Designing a nanobody against a Sphingomonas PqqD family protein

Target, a PqqD family protein from an unclassified Sphingomonas: MNDMTLDDGSMIARNEALVAAQVGDQAMLMDLDSGAMFQLNRTGARIWELVETPCTLADLIAALERGFPGGGDTLRDDVVAFVAQMRETGLLEISA

Starting nanobody, numbered sequentially along the chain: QVQLVESGGGSVQAGGSLRLSCAASGSTSSIYVMGWFRQAPGKEREGVAALFRASGIKYYANSVKGRFTVSLDNAKNTVYLQMNSLKPEDTALYYCAARTYVGRGAILPELYGYWGQGTQVTVSA

All structures and outcomes here were computed rather than measured, so every statement about binding is a prediction based on a modeled interface.

Trial 1. Y32D changed a CDR1 tyrosine that rested against target Q85 and hydrogen-bonded to target E88, both on a helix. The mutation was expected to hurt badly, and the variant could not be placed reliably on the target. Aspartate probably gave up the ring's contact while bringing a negative charge close to E88.

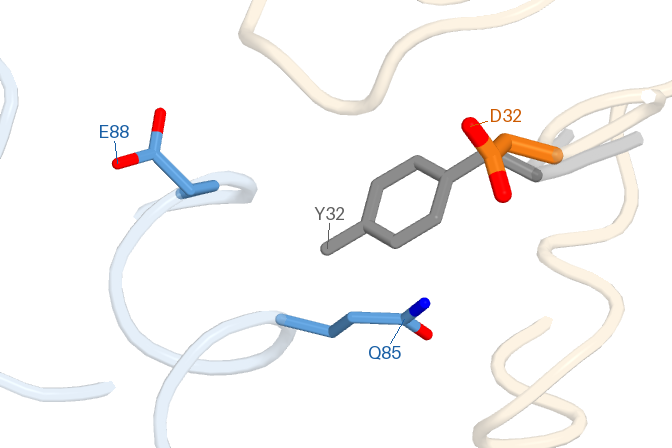
Y32D beside target Q85 and E88, with the old side chain in gray, the new one in orange and target residues in blue. In every panel, a dashed line is a polar contact in that particular model; the discussion ignores those that don't recur across predictions.

Trial 2. K58L/R99K altered two loops. In CDR2, K58 lay against target Q39 and shared a backbone hydrogen bond with it; in CDR3, R99 formed a salt bridge with target E88. The pair was expected to help and became the parent sequence. L58 and K99 kept those interactions, and binder A54 gained a backbone hydrogen bond to target Q85. CDR2 may have settled more closely, but neither mutation could be credited alone.

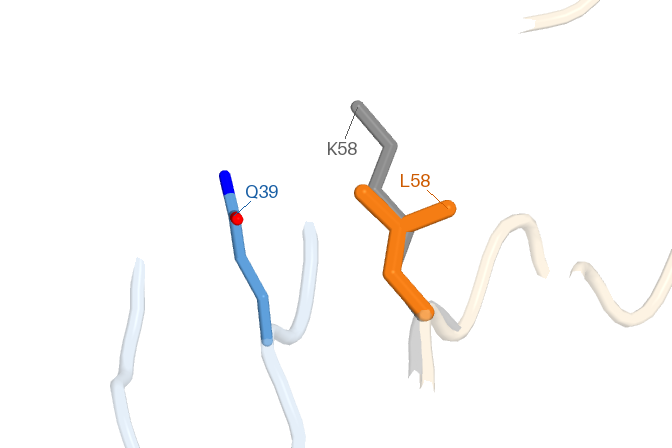
K58L, shown with target Q39.

Trial 3. Y101V replaced a CDR3 tyrosine that had no lasting contact with the target. This was expected to help, and it was carried forward. Valine made no lasting contact either, although binder A54 now nestled against target Q85. Any benefit was probably indirect, perhaps through the shape of the loop.

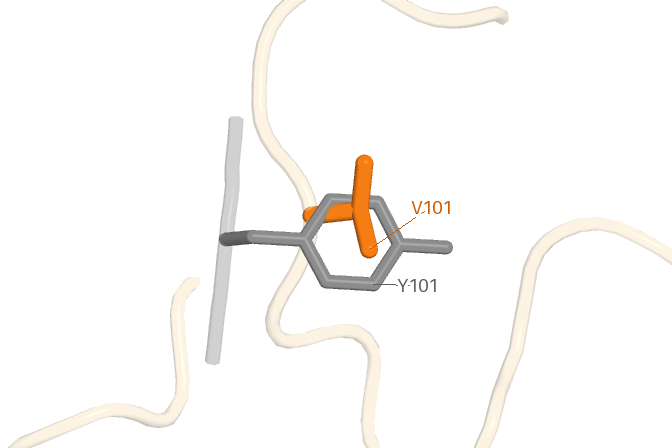
Y101V, with no target residue near enough to be drawn.

Trial 4. S55D mutated a CDR2 serine that touched target F82 and Q85, hydrogen-bonded to Q85, and bonded through its backbone to target N41 and Q85. The change was expected to hurt severely, and no dependable binding arrangement emerged. The site likely suited a small, neutral side chain, and a carboxylate would be costly to bury beside F82.

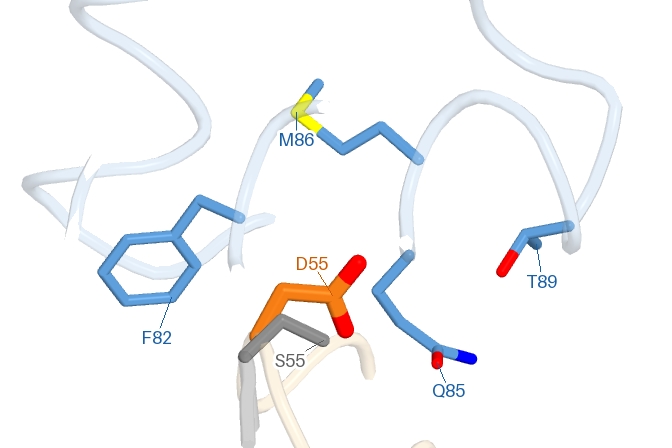
S55D among target F82, Q85, M86 and T89.

Trial 5. L58Y put an aromatic ring where the parent's leucine lay against target Q39 and paired with its backbone. It was expected to hurt greatly, leaving the position of the nanobody uncertain. Tyrosine can make the same backbone bond, so the trouble may have been the fit of its bulky, rigid side chain.

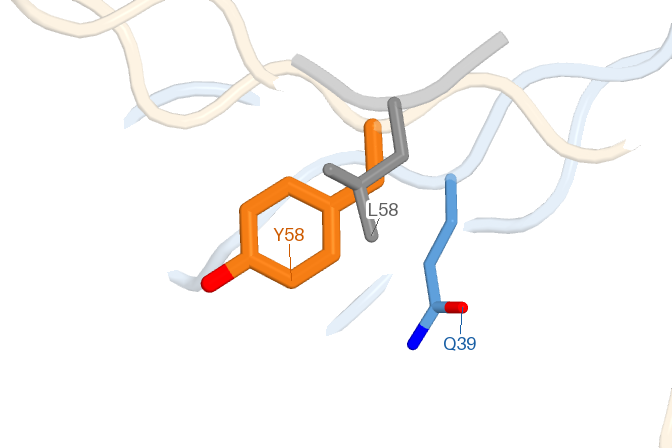
L58Y next to target Q39.

Trial 6. I57V removed one carbon from a CDR2 isoleucine that contacted target L40 and M86. Small as it was, the mutation was expected to hurt badly, and the complex could no longer be modeled with confidence. Valine presumably fell short of filling the hydrophobic space between the target's strand and helix.

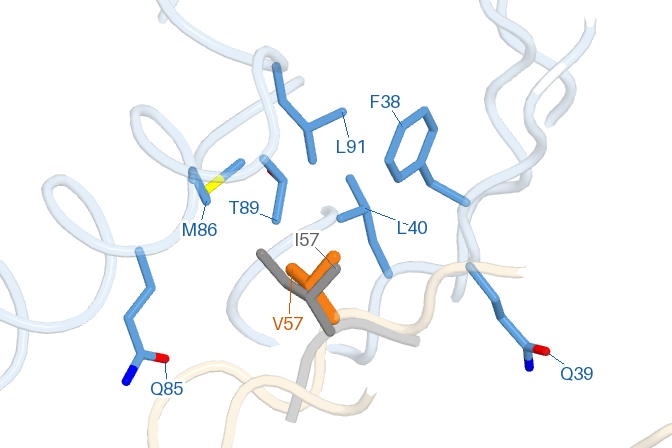
I57V with target F38, Q39, L40, Q85, M86, T89 and L91.

Trial 7. Y59I exchanged a CDR2 tyrosine that lay over A36 and F38 on the target's strand. The swap was expected to hurt substantially. Isoleucine kept F38 and reached target T89 but lost A36, while binder I57 picked up target Q85. Binder A54 lost its hold on Q85, and framework K65 lost its hydrogen bond to the backbone of target G35. The broad ring may have been needed to seat this whole stretch.

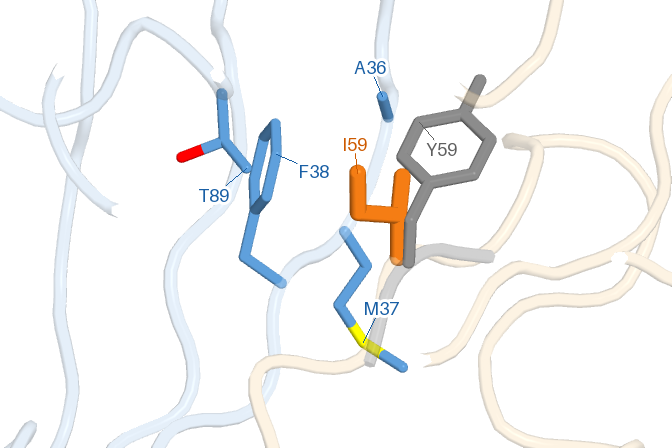
Y59I with target A36, M37, F38 and T89.

Trial 8. Y32R/L58T changed the tyrosine then resting on target Q85 and E88, along with the leucine paired with target Q39. Together they were expected to hurt severely, and the variant found no trustworthy placement. Threonine, short and branched near the backbone, may have covered Q39 poorly, but this trial alone could not separate the two mutations.

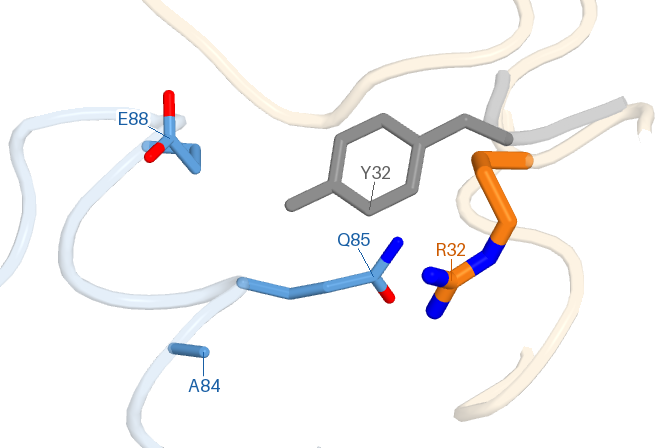
Y32R near target A84, Q85 and E88, with the variant overlaid on the earlier design's pose.

Trial 9. A54Q/G103S enlarged two small residues. A54 touched target Q85 and bonded to it through the backbone, and G103 in CDR3 made a backbone hydrogen bond to target E88. The pair was expected to make little difference, so the parent sequence stayed. Q54 kept the backbone bond without the close packing, and S103 only grazed E88. These particular contacts may have contributed little.

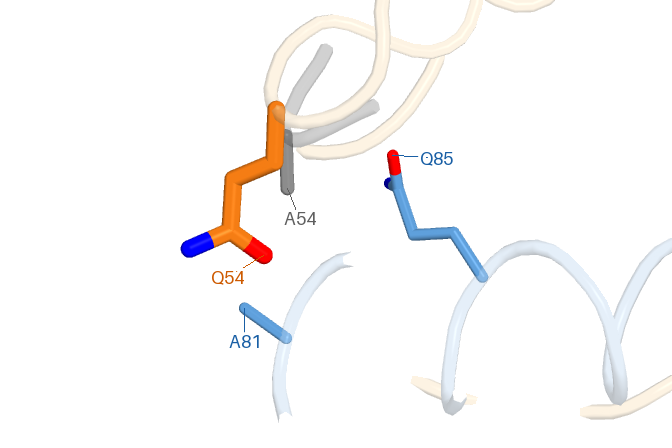
A54Q beside target A81 and Q85.

Trial 10. Y32R, this time alone, replaced the tyrosine lying against target Q85 and E88. It was expected to help and entered the parent sequence. R32 formed a salt bridge with E88 and a backbone hydrogen bond to Q85. In CDR3, K99 regained an E88 salt bridge that had lapsed in the intervening models, G105 bonded backbone to backbone with E88, and R104 formed a salt bridge with target E93. A positive charge evidently suited this acidic spot, and the result pointed to L58T as the likely problem in trial 8.

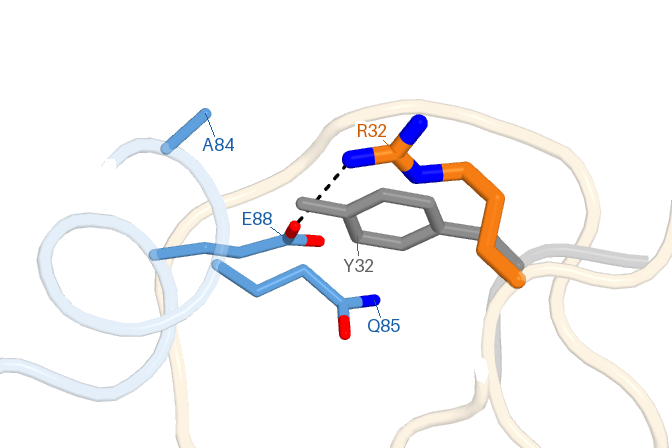
Y32R with target A84, Q85 and E88.

Trial 11. G103L/G105S gave side chains to two CDR3 glycines. G103 only brushed target E88, whereas G105 hydrogen-bonded to its backbone. The combination was expected to hurt badly, and no reliable complex was obtained. Glycine permits tight turns and close approach, either of which could have been lost, though which mutation was responsible remained unclear.

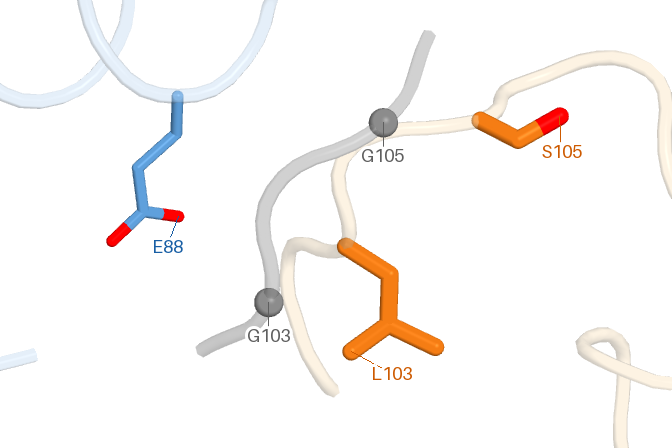
G103L/G105S near target E88.

Trial 12. V33A trimmed a CDR1 valine that was in marginal contact with target Q85. The mutation was expected to help, and the variant became the parent sequence. A33 had no persistent target contact, but A106 in CDR3 came to rest against target T89. Removing bulk may have let the neighboring loops settle against the helix.

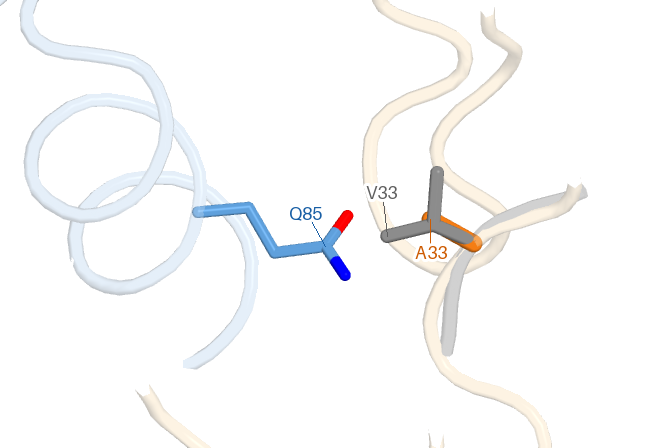
V33A, shown with target Q85.

Trial 13. S55K placed a long, positive side chain at the serine that engaged target N41, F82 and Q85. This was expected to hurt. K55 merely skimmed N41, and CDR2 rearranged: G56 bonded to the N41 backbone, I57 traded target T89 for F82 and Q85, and A54 lost its contacts with Q85. Lysine was probably too large for the serine's niche, and the new contacts did not compensate.

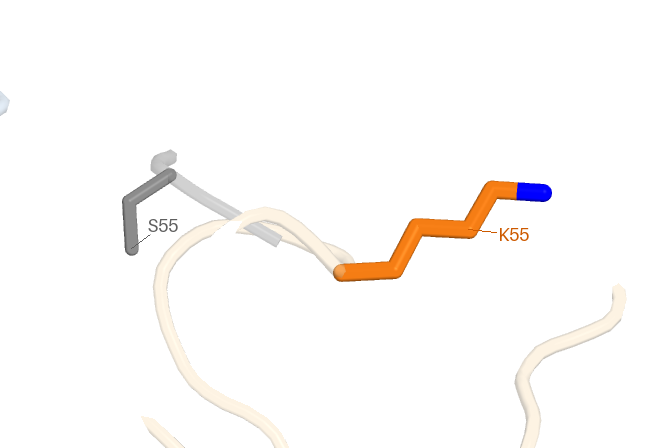
S55K, with the old binder overlaid on the new pose and no target residue near enough to be drawn.

Trial 14. S55T added a methyl group to the same serine, beside target N41, F82 and Q85. It was expected to hurt. Threonine preserved all of the serine's interactions, and the only loss was the contact between binder A106 and target T89. The local contacts did not explain the result, although a tight site would fit all three replacements at this position.

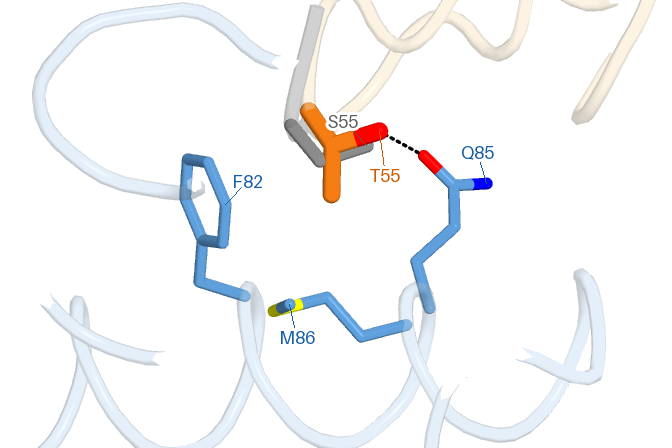
S55T with target F82, Q85 and M86.

Trial 15. L58P introduced proline at the leucine whose backbone paired with target Q39. The mutation was expected to hurt greatly, and the nanobody had no well-defined placement. Proline lacks a backbone NH and restricts the chain, so it probably disrupted pairing with the target's strand.

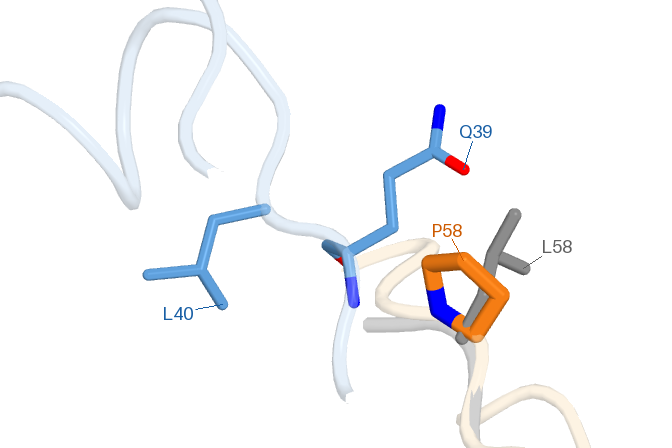
L58P near target Q39 and L40, with the variant overlaid on the earlier design's pose.

Trial 16. F52Y/I57L made two conservative changes in CDR2. F52 lay across target Q85, E88 and T89, and I57 sat among target L40, M86, T89 and L91. The pair was expected to hurt severely, yielding no credible model of the complex. Either the added hydroxyl or the shifted branch point could have spoiled a close fit.

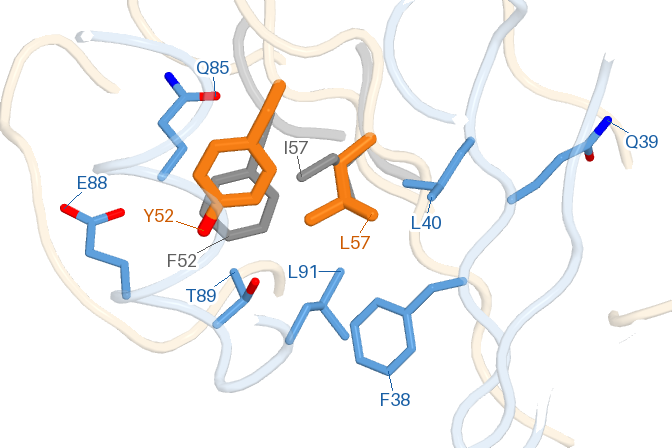
F52Y/I57L with target F38, Q39, L40, Q85, E88, T89 and L91.

Trial 17. R104D reversed the charge of a CDR3 arginine that formed a salt bridge with target E93 but also sat near the like-charged target R87. It was expected neither to help nor to hurt appreciably, and was not kept. D104 formed a salt bridge with R87 instead. With both charges on offer, one pairing apparently substituted for the other.

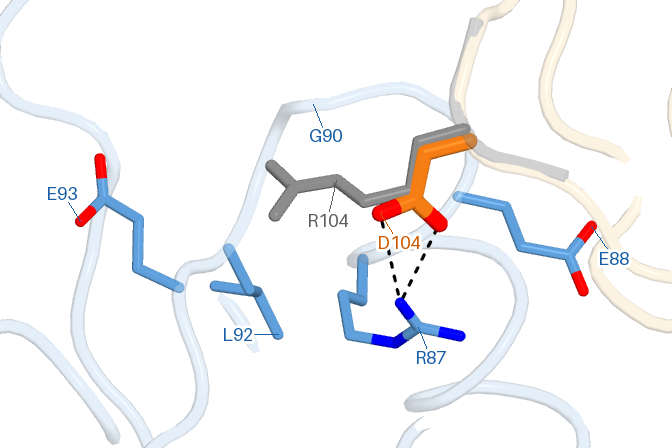
R104D with target R87, E88, G90, L92 and E93.

Trial 18. F52D put aspartate in place of the ring covering target Q85, E88 and T89. This was expected to hurt badly, and the variant could not be positioned with any certainty. It likely removed a broad packing surface and, as in trial 1, set a negative charge against E88.

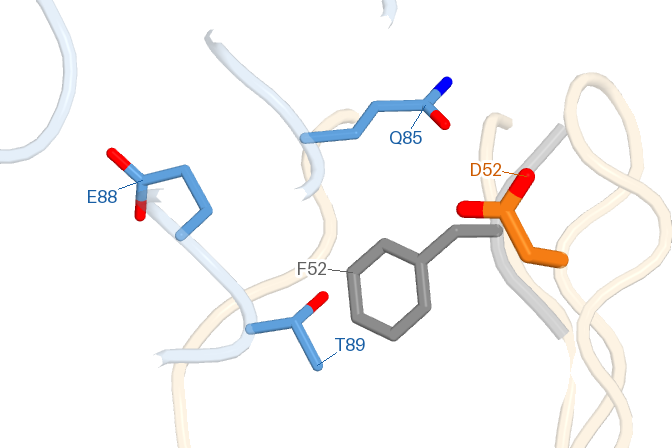
F52D facing target Q85, E88 and T89.

Trial 19. R32K/R53Y replaced two arginines. R32 had a salt bridge with target E88 and a backbone bond to target Q85, while R53 in CDR2 scarcely reached Q85. Predicted binding was essentially unchanged, and the parent sequence was retained. K32 kept the backbone bond but not the salt bridge, and Y53 remained peripheral. Binder V102 gained contact with E88, and I57 lost target T89. Gains and losses may have balanced, or a nearby positive charge may have sufficed at position 32.

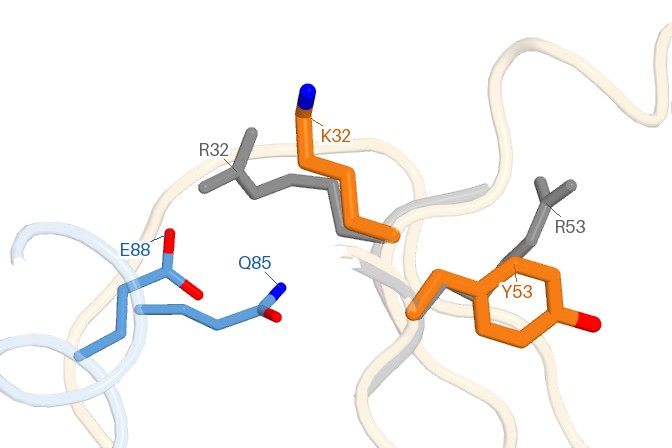
R32K/R53Y with target Q85 and E88.

The best design was the parent sequence established in trial 12, carrying Y32R/V33A/K58L/R99K/Y101V. It had a confidently modeled interface and was expected to bind far better than the starting nanobody.

Final sequence: QVQLVESGGGSVQAGGSLRLSCAASGSTSSIRAMGWFRQAPGKEREGVAALFRASGILYYANSVKGRFTVSLDNAKNTVYLQMNSLKPEDTALYYCAAKTVVGRGAILPELYGYWGQGTQVTVSA

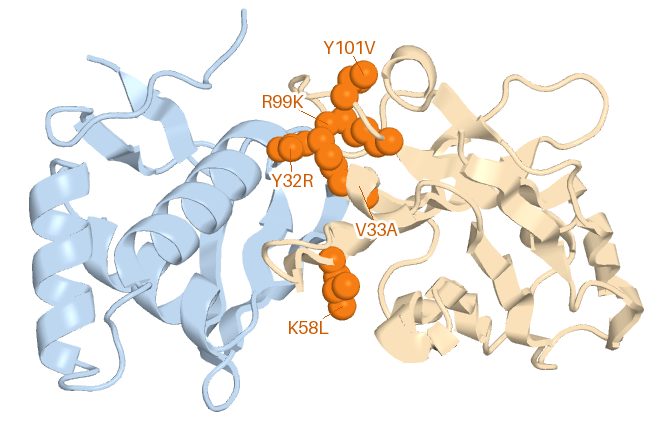
The whole final complex, with the target in pale blue, the binder in pale orange and side chains that differ from the start as orange spheres.

The predictions favored a binder that gripped both the target's strand from G35 to L40 and its helix from F82 to T89. Along the strand, binder L58 and Y60 paired with the backbones of target Q39 and M37, supported by framework N62 and K65. Position 58 did best with leucine, in a design that also carried R99K, and position 59 favored tyrosine over isoleucine for covering target A36 and F38. Between strand and helix, the models preferred isoleucine at 57 against target L40, M86, T89 and L91, and serine at 55 beside target N41, F82 and Q85.

On the helix, the predictions favored phenylalanine at binder position 52 and positive side chains at 32 and 99 around target E88. Smaller residues at 33 and 101 appeared to help indirectly, the glycines at 103 and 105 were best not enlarged together, and position 104 accepted either charge. The changes to avoid were aspartate at 32, 52 or 55, larger side chains at 55, valine at 57, and tyrosine, proline or probably threonine at 58. In the core of CDR2, even conservative substitutions were expected to hurt.